# Sequence changes in a minibinder for a DUF1643 protein

The target is a DUF1643 domain-containing protein from Methylobacterium. Its binding site consists mostly of loops, mixing prolines and other hydrophobic residues with charged ones. A 63-residue minibinder meets it mainly through helices 1 and 3. All structures and binding effects here, however plausible, are computed rather than measured.

Target: MLSAIRGSAAFSACGQHRHRLDRWWSDAPRALVCAANPSRADGIRHDPTVCRLRALLQTRPGLGGYTLVNVEDRIATDPADLRRWLATAEPAELEAARRANLARIRALSEATPLRIVAWGTLVEPDPHRERVVAALSCDGRYDLFAFGLTGEGAPVHPLARGRARVPLGKPLVIWRPREAAPP

Starting binder: MSAEELKEKAHRLMRSYFANPTGIEEMLKKAEKYLKMMEELGLEDHKWYIHLKQFYESVMKSR

The two are predicted to dock like this:
Amino acid sequence: MLSAIRGSAAFSACGQHRHRLDRWWSDAPRALVCAANPSRADGIRHDPTVCRLRALLQTRPGLGGYTLVNVEDRIATDPADLRRWLATAEPAELEAARRANLARIRALSEATPLRIVAWGTLVEPDPHRERVVAALSCDGRYDLFAFGLTGEGAPVHPLARGRARVPLGKPLVIWRPREAAPP
Amino acid sequence: MSAEELKEKAHRLMRSYFANPTGIEEMLKKAEKYLKMMEELGLEDHKWYIHLKQFYESVMKSR
Repeated sequence: MLSAIRGSAAFSACGQHRHRLDRWWSDAPRALVCAANPSRADGIRHDPTVCRLRALLQTRPGLGGYTLVNVEDRIATDPADLRRWLATAEPAELEAARRANLARIRALSEATPLRIVAWGTLVEPDPHRERVVAALSCDGRYDLFAFGLTGEGAPVHPLARGRARVPLGKPLVIWRPREAAPP
Repeated sequence: MSAEELKEKAHRLMRSYFANPTGIEEMLKKAEKYLKMMEELGLEDHKWYIHLKQFYESVMKSR
């Protein structure tokens, strides 16, 4: 496989939010991947997470790329910066950003055959995470996969090291199964 | 088989193969079957038909 990797990214007008990032190597379907928050990558520039996702996904026949979204679409290079923004942002602006992000995640999830969660332990269980889970699963209609699970059952991050590191070619696991249809 | 059941089967076929790509010959037989059935029901504009066709062609090309 020597095809060039194509890429794009969409940003807010002010540049502080990355709404989505795409990488693809064929016209075959793209997986939807959800991590914690965006960092440095854009349409051209890669970062370690983007490179690792390619490595984990490019060996799956019939998959042509991925779309990367996040629990928070606010760009931050470390968790402390993100926490600071969450604590100090105007509440109405925070909720508007989150609502738009949730709508975007839901629309992308409706359009993909595969949904992978990859935020590691960076995203603690709270009401917003549960809204993201609902959007990703389209209200429980679809399974949510992970590359693996931590010892605590969190969906491993692509850059996880040690025991949580995911070998290339490892089958995906279910992190949250779809709900049974009502009778 | 209803149109809704067929759409779900097409989705699940792709999802299962992406998660654990084994049994390529059996998967390809099912994909061909579902594509033909979806064509007979007029579902060529449906997202799972479009994706299954792209998926099928990609796997066939890589063999």

Each mutant is compared with the baseline, the best design so far.

## S58→V + K61→R

On binder helix 3, S58 grazes target S26, A28 and G62, while K61 has no lasting contact. Could these substitutions tighten the binder's hold?

Prediction: Yes, a tighter hold, and both enter the baseline. V58 rests against target D27 and A28, while R61 stays free. Valine's packing may explain the gain, but neither substitution is tested alone.

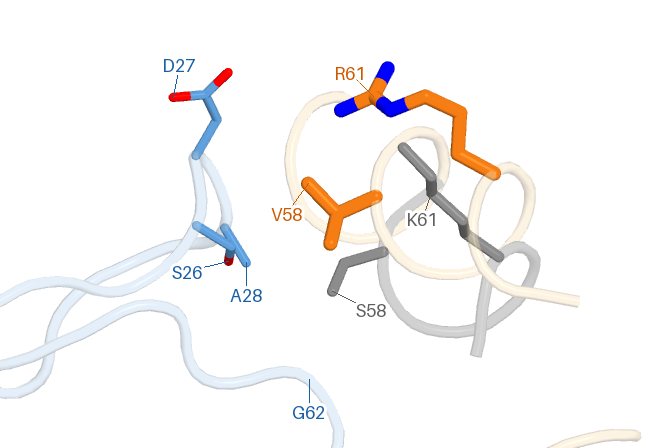
S58→V + K61→R near target S26, D27, A28 and G62, with old side chains gray, new ones orange and target residues blue. Throughout, dashed lines are the polar contacts of just the one model drawn; the text follows the consensus of the predictions, so the two can differ.

## R12→D

R12, on binder helix 1, has no steady partner. Does aspartate reduce affinity?

Prediction: No, it raises it, and D12 is kept. It forms a salt bridge with target R178, so complementary charge probably helps.

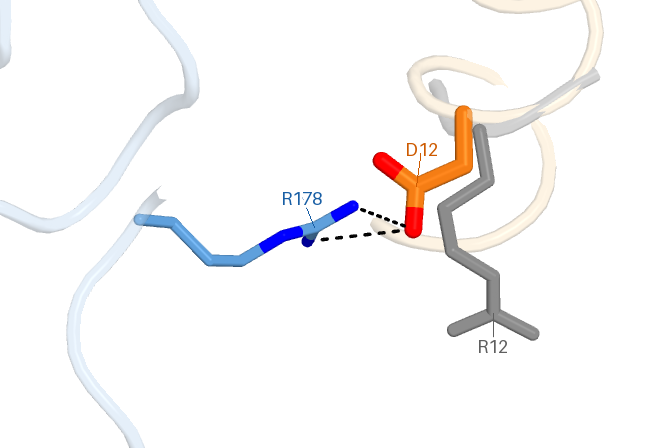
R12→D beside target R178.

## H11→E + F55→E

H11 on binder helix 1 touches target P113 and Y142, and hydrogen-bonds to R115 and the P113 backbone. Binder F55, on helix 3, covers target P29 and G62. Might this mutant bind more poorly?

Prediction: Yes, far poorer binding is expected, so the baseline stands. No reliable binding arrangement emerges. Placing charges against largely nonpolar surfaces may be costly, though either substitution could be responsible.

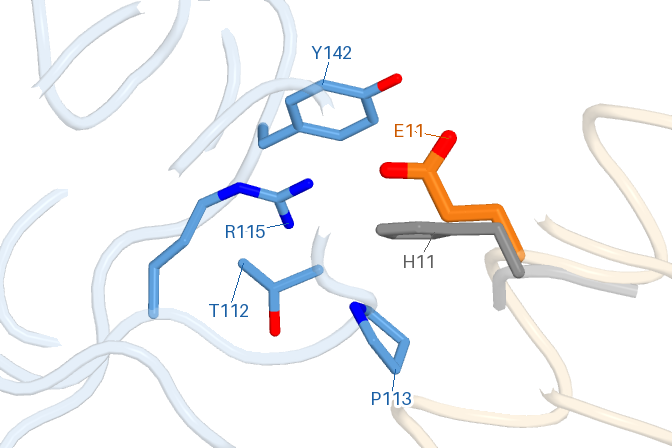
H11→E overlaid on the baseline pose, with target T112, P113, R115 and Y142.

## Y17→L + W48→L

Binder Y17 (helix 1) touches target P61, and binder W48 (helix 3) lies against target A111, T112 and P113. Could two leucines grip more tightly?

Prediction: No, the hold is far looser, and both are dropped. Neither leucine keeps steady contact, the binder shifts, and its H11 leaves target P113 and R115. Leucine may lack the reach of one or both aromatic rings.

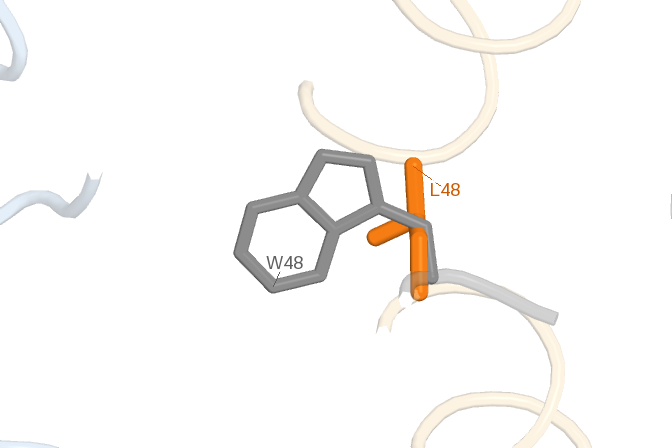
W48→L, with the old binder overlaid on the new pose and no target residue close enough to draw.

## R15→T + Q54→K

R15 on binder helix 1 touches target F145 and forms a salt bridge with D143, but lies near positively charged R178. Binder Q54, on helix 3, brushes target D27 and A28. Does this pair reduce affinity?

Prediction: No, it raises it, and both carry forward. T15 hydrogen-bonds to the target's P113 backbone and retains the F145 contact, while K54 meets target D27. These contacts, together with relief from repulsion, may outweigh the lost salt bridge.

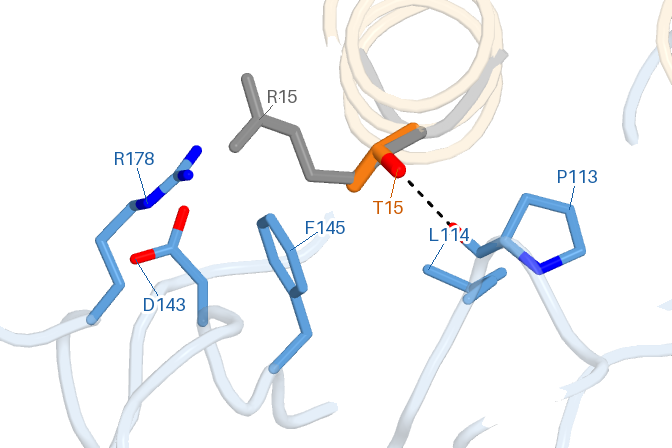
R15→T with target P113, L114, D143, F145 and R178.

## E8→H + F18→I

On binder helix 1, E8 skims target Y142. Binder F18 nestles among target P29, G62, L63, P113 and L114, with a backbone hydrogen bond to R60. Might this mutant bind less well?

Prediction: No, binding should be similar, so the baseline stays. H8 touches target P182. I18 keeps the backbone bond and meets target R60, G62, L63 and L114, suggesting that a ring is dispensable here.

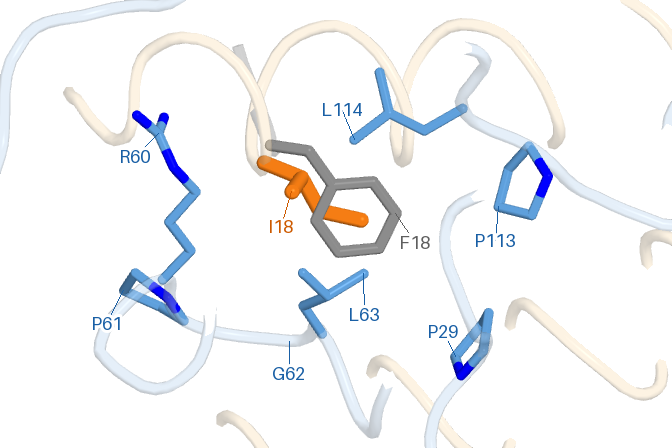
F18→I among target P29, R60, G62, L63, P113 and L114.

## T15→N + F18→L

Binder T15 bonds to the target's P113 backbone, while F18 occupies the patch around target L63. Could asparagine and leucine strengthen the hold?

Prediction: No, it stays similar, and neither is kept. N15 reproduces threonine's contacts, and L18 keeps all of phenylalanine's except target P29. Each seems to fill the same role as its predecessor.

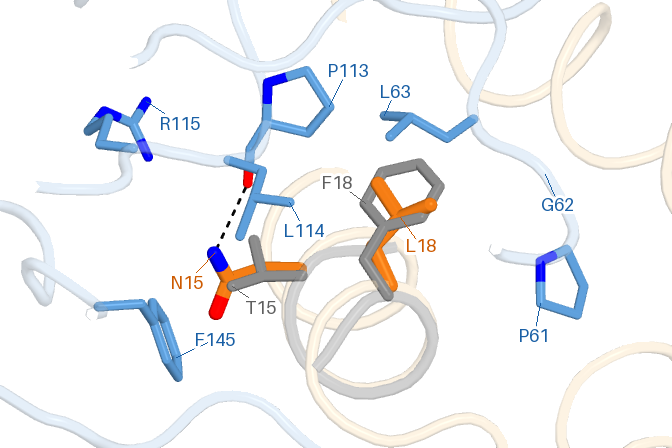
T15→N + F18→L near target G62, L63, P113, L114 and F145.

## Y17→F + H51→S

Binder Y17 leans on target P61. H51, on binder helix 3, touches target P29 and hydrogen-bonds to the A111 backbone. Do these substitutions lower affinity?

Prediction: No, affinity is about the same, and the baseline remains. F17 still meets target P61 without the hydroxyl. S51 loses the hydrogen bond and scarcely reaches target P29; the contacts leave it unclear why this costs so little.

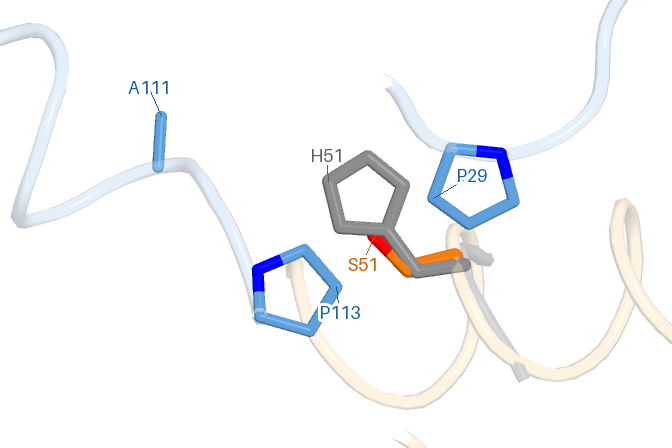
H51→S with target P29, A111 and P113.

## T15→Q + F18→L

Binder T15 and F18 both contact target P113, through a hydrogen bond and packing respectively. Might this mutant bind more weakly?

Prediction: No, similar binding is expected, and neither substitution is adopted. Both lose target P113, but Q15 hydrogen-bonds to target D143, perhaps compensating, while L18 stays against target G62, L63 and L114.

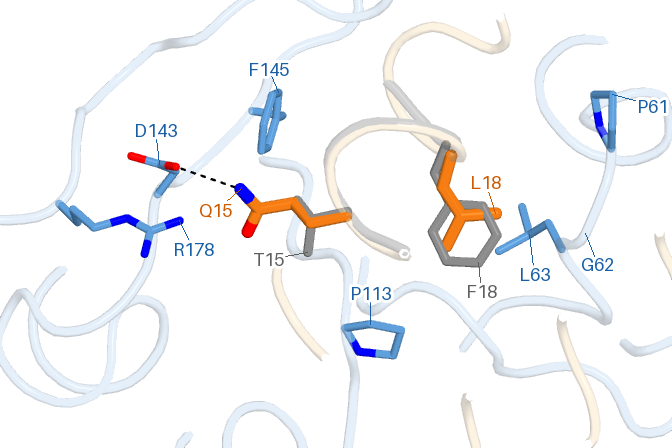
T15→Q + F18→L near target G62, L63, P113, D143 and F145.

## M14→Y + K54→I

M14 on binder helix 1 touches target P113, and binder K54 touches target D27. Could this pair give a firmer hold?

Prediction: No, a much looser one, so both are discarded. Y14 adds target P29 and a hydrogen bond to the G62 backbone, while I54 meets target A28 and P29. However, binder T15 loses its hydrogen bond, Y17 loses target P61, and F18 loses target P29. The new side chains may crowd their neighbors.

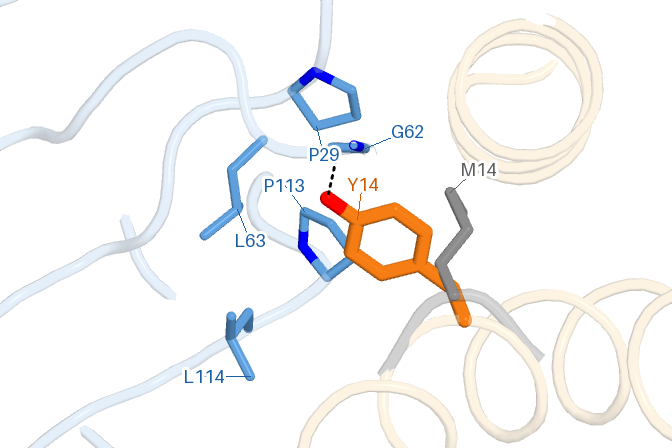
M14→Y among target P29, G62, L63, P113 and L114.

## E8→R + Y17→F

Binder E8 only brushes target Y142, while Y17 rests on target P61. Does this pair weaken affinity?

Prediction: No, it changes little, and the baseline stands. F17 preserves the proline contact. R8 approaches the like charge of target R178, perhaps tolerated because position 8 is peripheral.

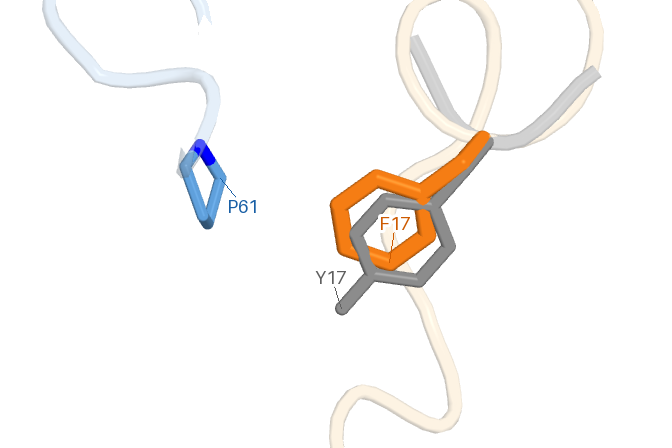
Y17→F beside target P61.

## F18→L + F55→M

Both binder phenylalanines touch target P29 and G62. Might the mutant bind more poorly without these rings?

Prediction: No, binding should be comparable, and the baseline is retained. L18 contacts target G62, L63 and L114, and M55 covers target P29 and G62. Nonaromatic hydrophobic side chains apparently suffice.

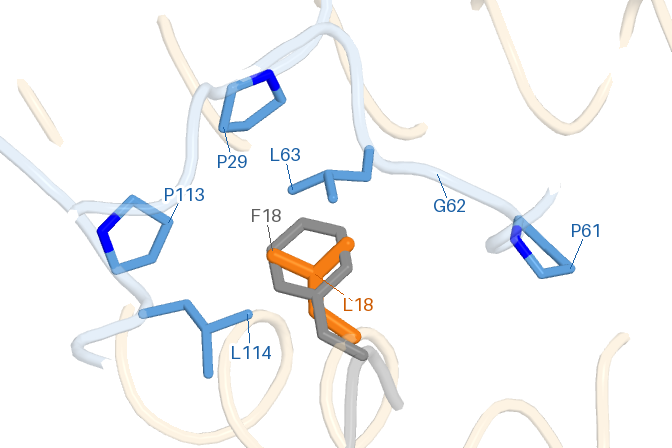
F18→L with target P29, P61, G62, L63, P113 and L114.

## H51→Q

Binder H51 contacts target P29 and the A111 backbone. Could glutamine tighten the hold?

Prediction: No, the hold stays similar, so H51 remains. Q51 preserves both the packing and the hydrogen bond, probably because its amide can replace histidine as a donor.

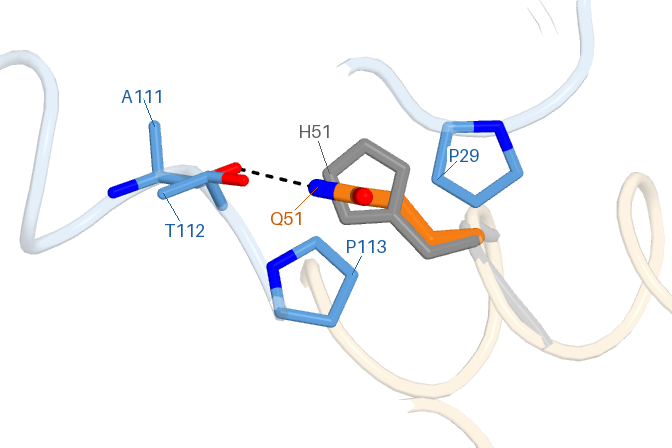
H51→Q near target P29, A111, T112 and P113.

## H11→F + H51→F

Binder H11 and H51 hydrogen-bond to target R115 and the A111 backbone, respectively. Do two phenylalanines reduce affinity?

Prediction: Yes, sharply, and neither is kept. F11 sits against target P113 and Y142, and F51 against target P29, A111 and P113, but both hydrogen bonds vanish. Since the S51 mutant tolerates losing the A111 bond, the lost R115 bond or added bulk is the likelier cause.

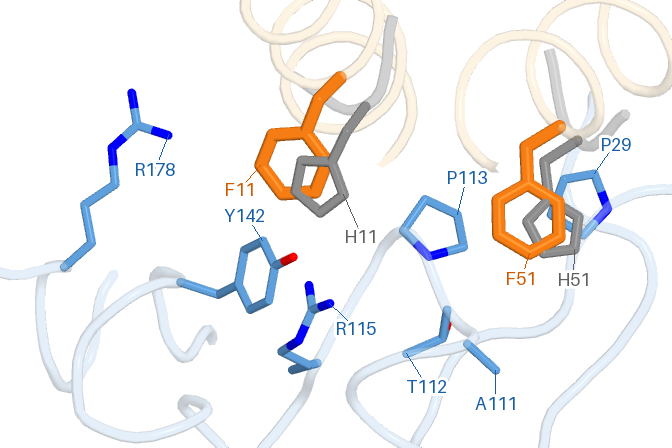
H11→F + H51→F with target P29, A111, P113, R115 and Y142.

## N20→R

N20, in a binder loop, touches target P171. Might the arginine mutant bind less well?

Prediction: No, it should bind similarly, and N20 stays. R20 keeps the same contact, and its charge appears to find no partner.

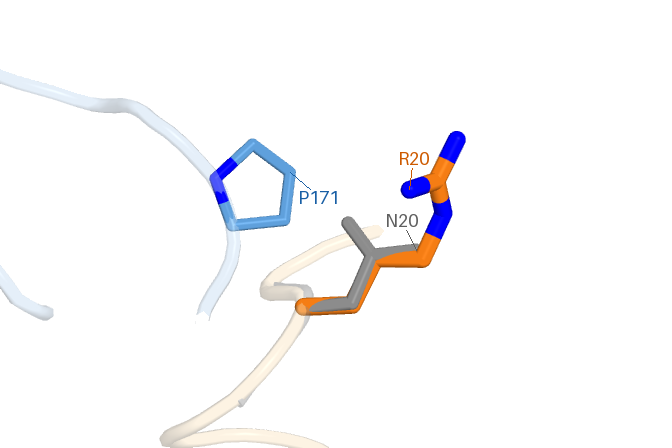
N20→R beside target P171.

## K54→R + F55→M

Binder K54 meets target D27, while F55 covers target P29 and G62. Could these substitutions improve the grip?

Prediction: No, it remains similar, and neither carries forward. R54 still meets target D27, while M55 retains only target G62. Conserving charge and hydrophobicity probably limits the effect.

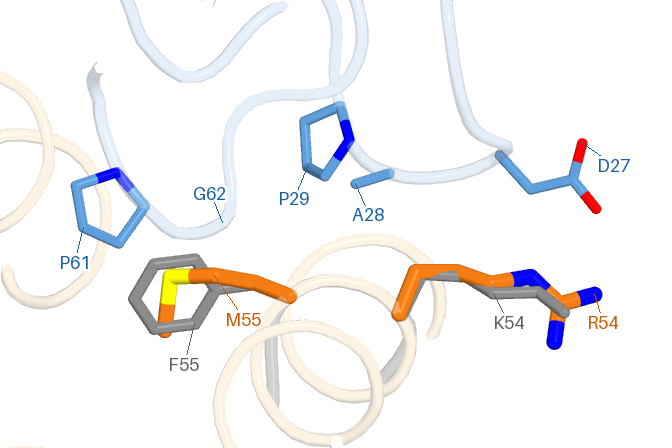
K54→R + F55→M near target D27, A28, P29, P61 and G62.

## What this target wants

The best design combines R12→D + R15→T + Q54→K + S58→V + K61→R and is predicted to bind far better than the start.

Final binder: MSAEELKEKAHDLMTSYFANPTGIEEMLKKAEKYLKMMEELGLEDHKWYIHLKKFYEVVMRSR

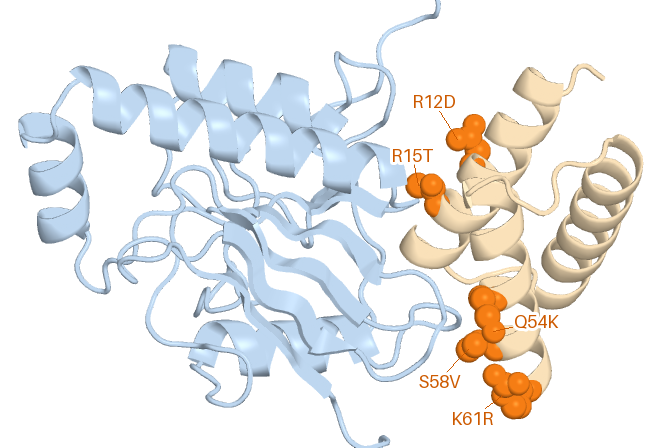
The final complex, with the target pale blue, the binder pale orange and side chains that differ from the start as orange spheres.

The predictions favor hydrophobic cover for target P29, P61 and P113, supplied by binder M14, Y17, F18, W48 and F55. There is some latitude: binder position 17 accepts phenylalanine, 18 leucine or isoleucine, and 55 methionine.

Around this center, they favor a binder with histidine at 11, aspartate at 12 facing target R178, and a neutral hydrogen-bonding residue at 15. Histidine, glutamine or serine suits binder position 51, while lysine or arginine at 54 and valine at 58 suit the surface at target D27 and A28.

The combinations to avoid are glutamates at binder positions 11 and 55, leucines at 17 and 48, phenylalanines at 11 and 51, and M14→Y + K54→I. Each pair brings a large predicted loss that cannot be assigned to either substitution alone.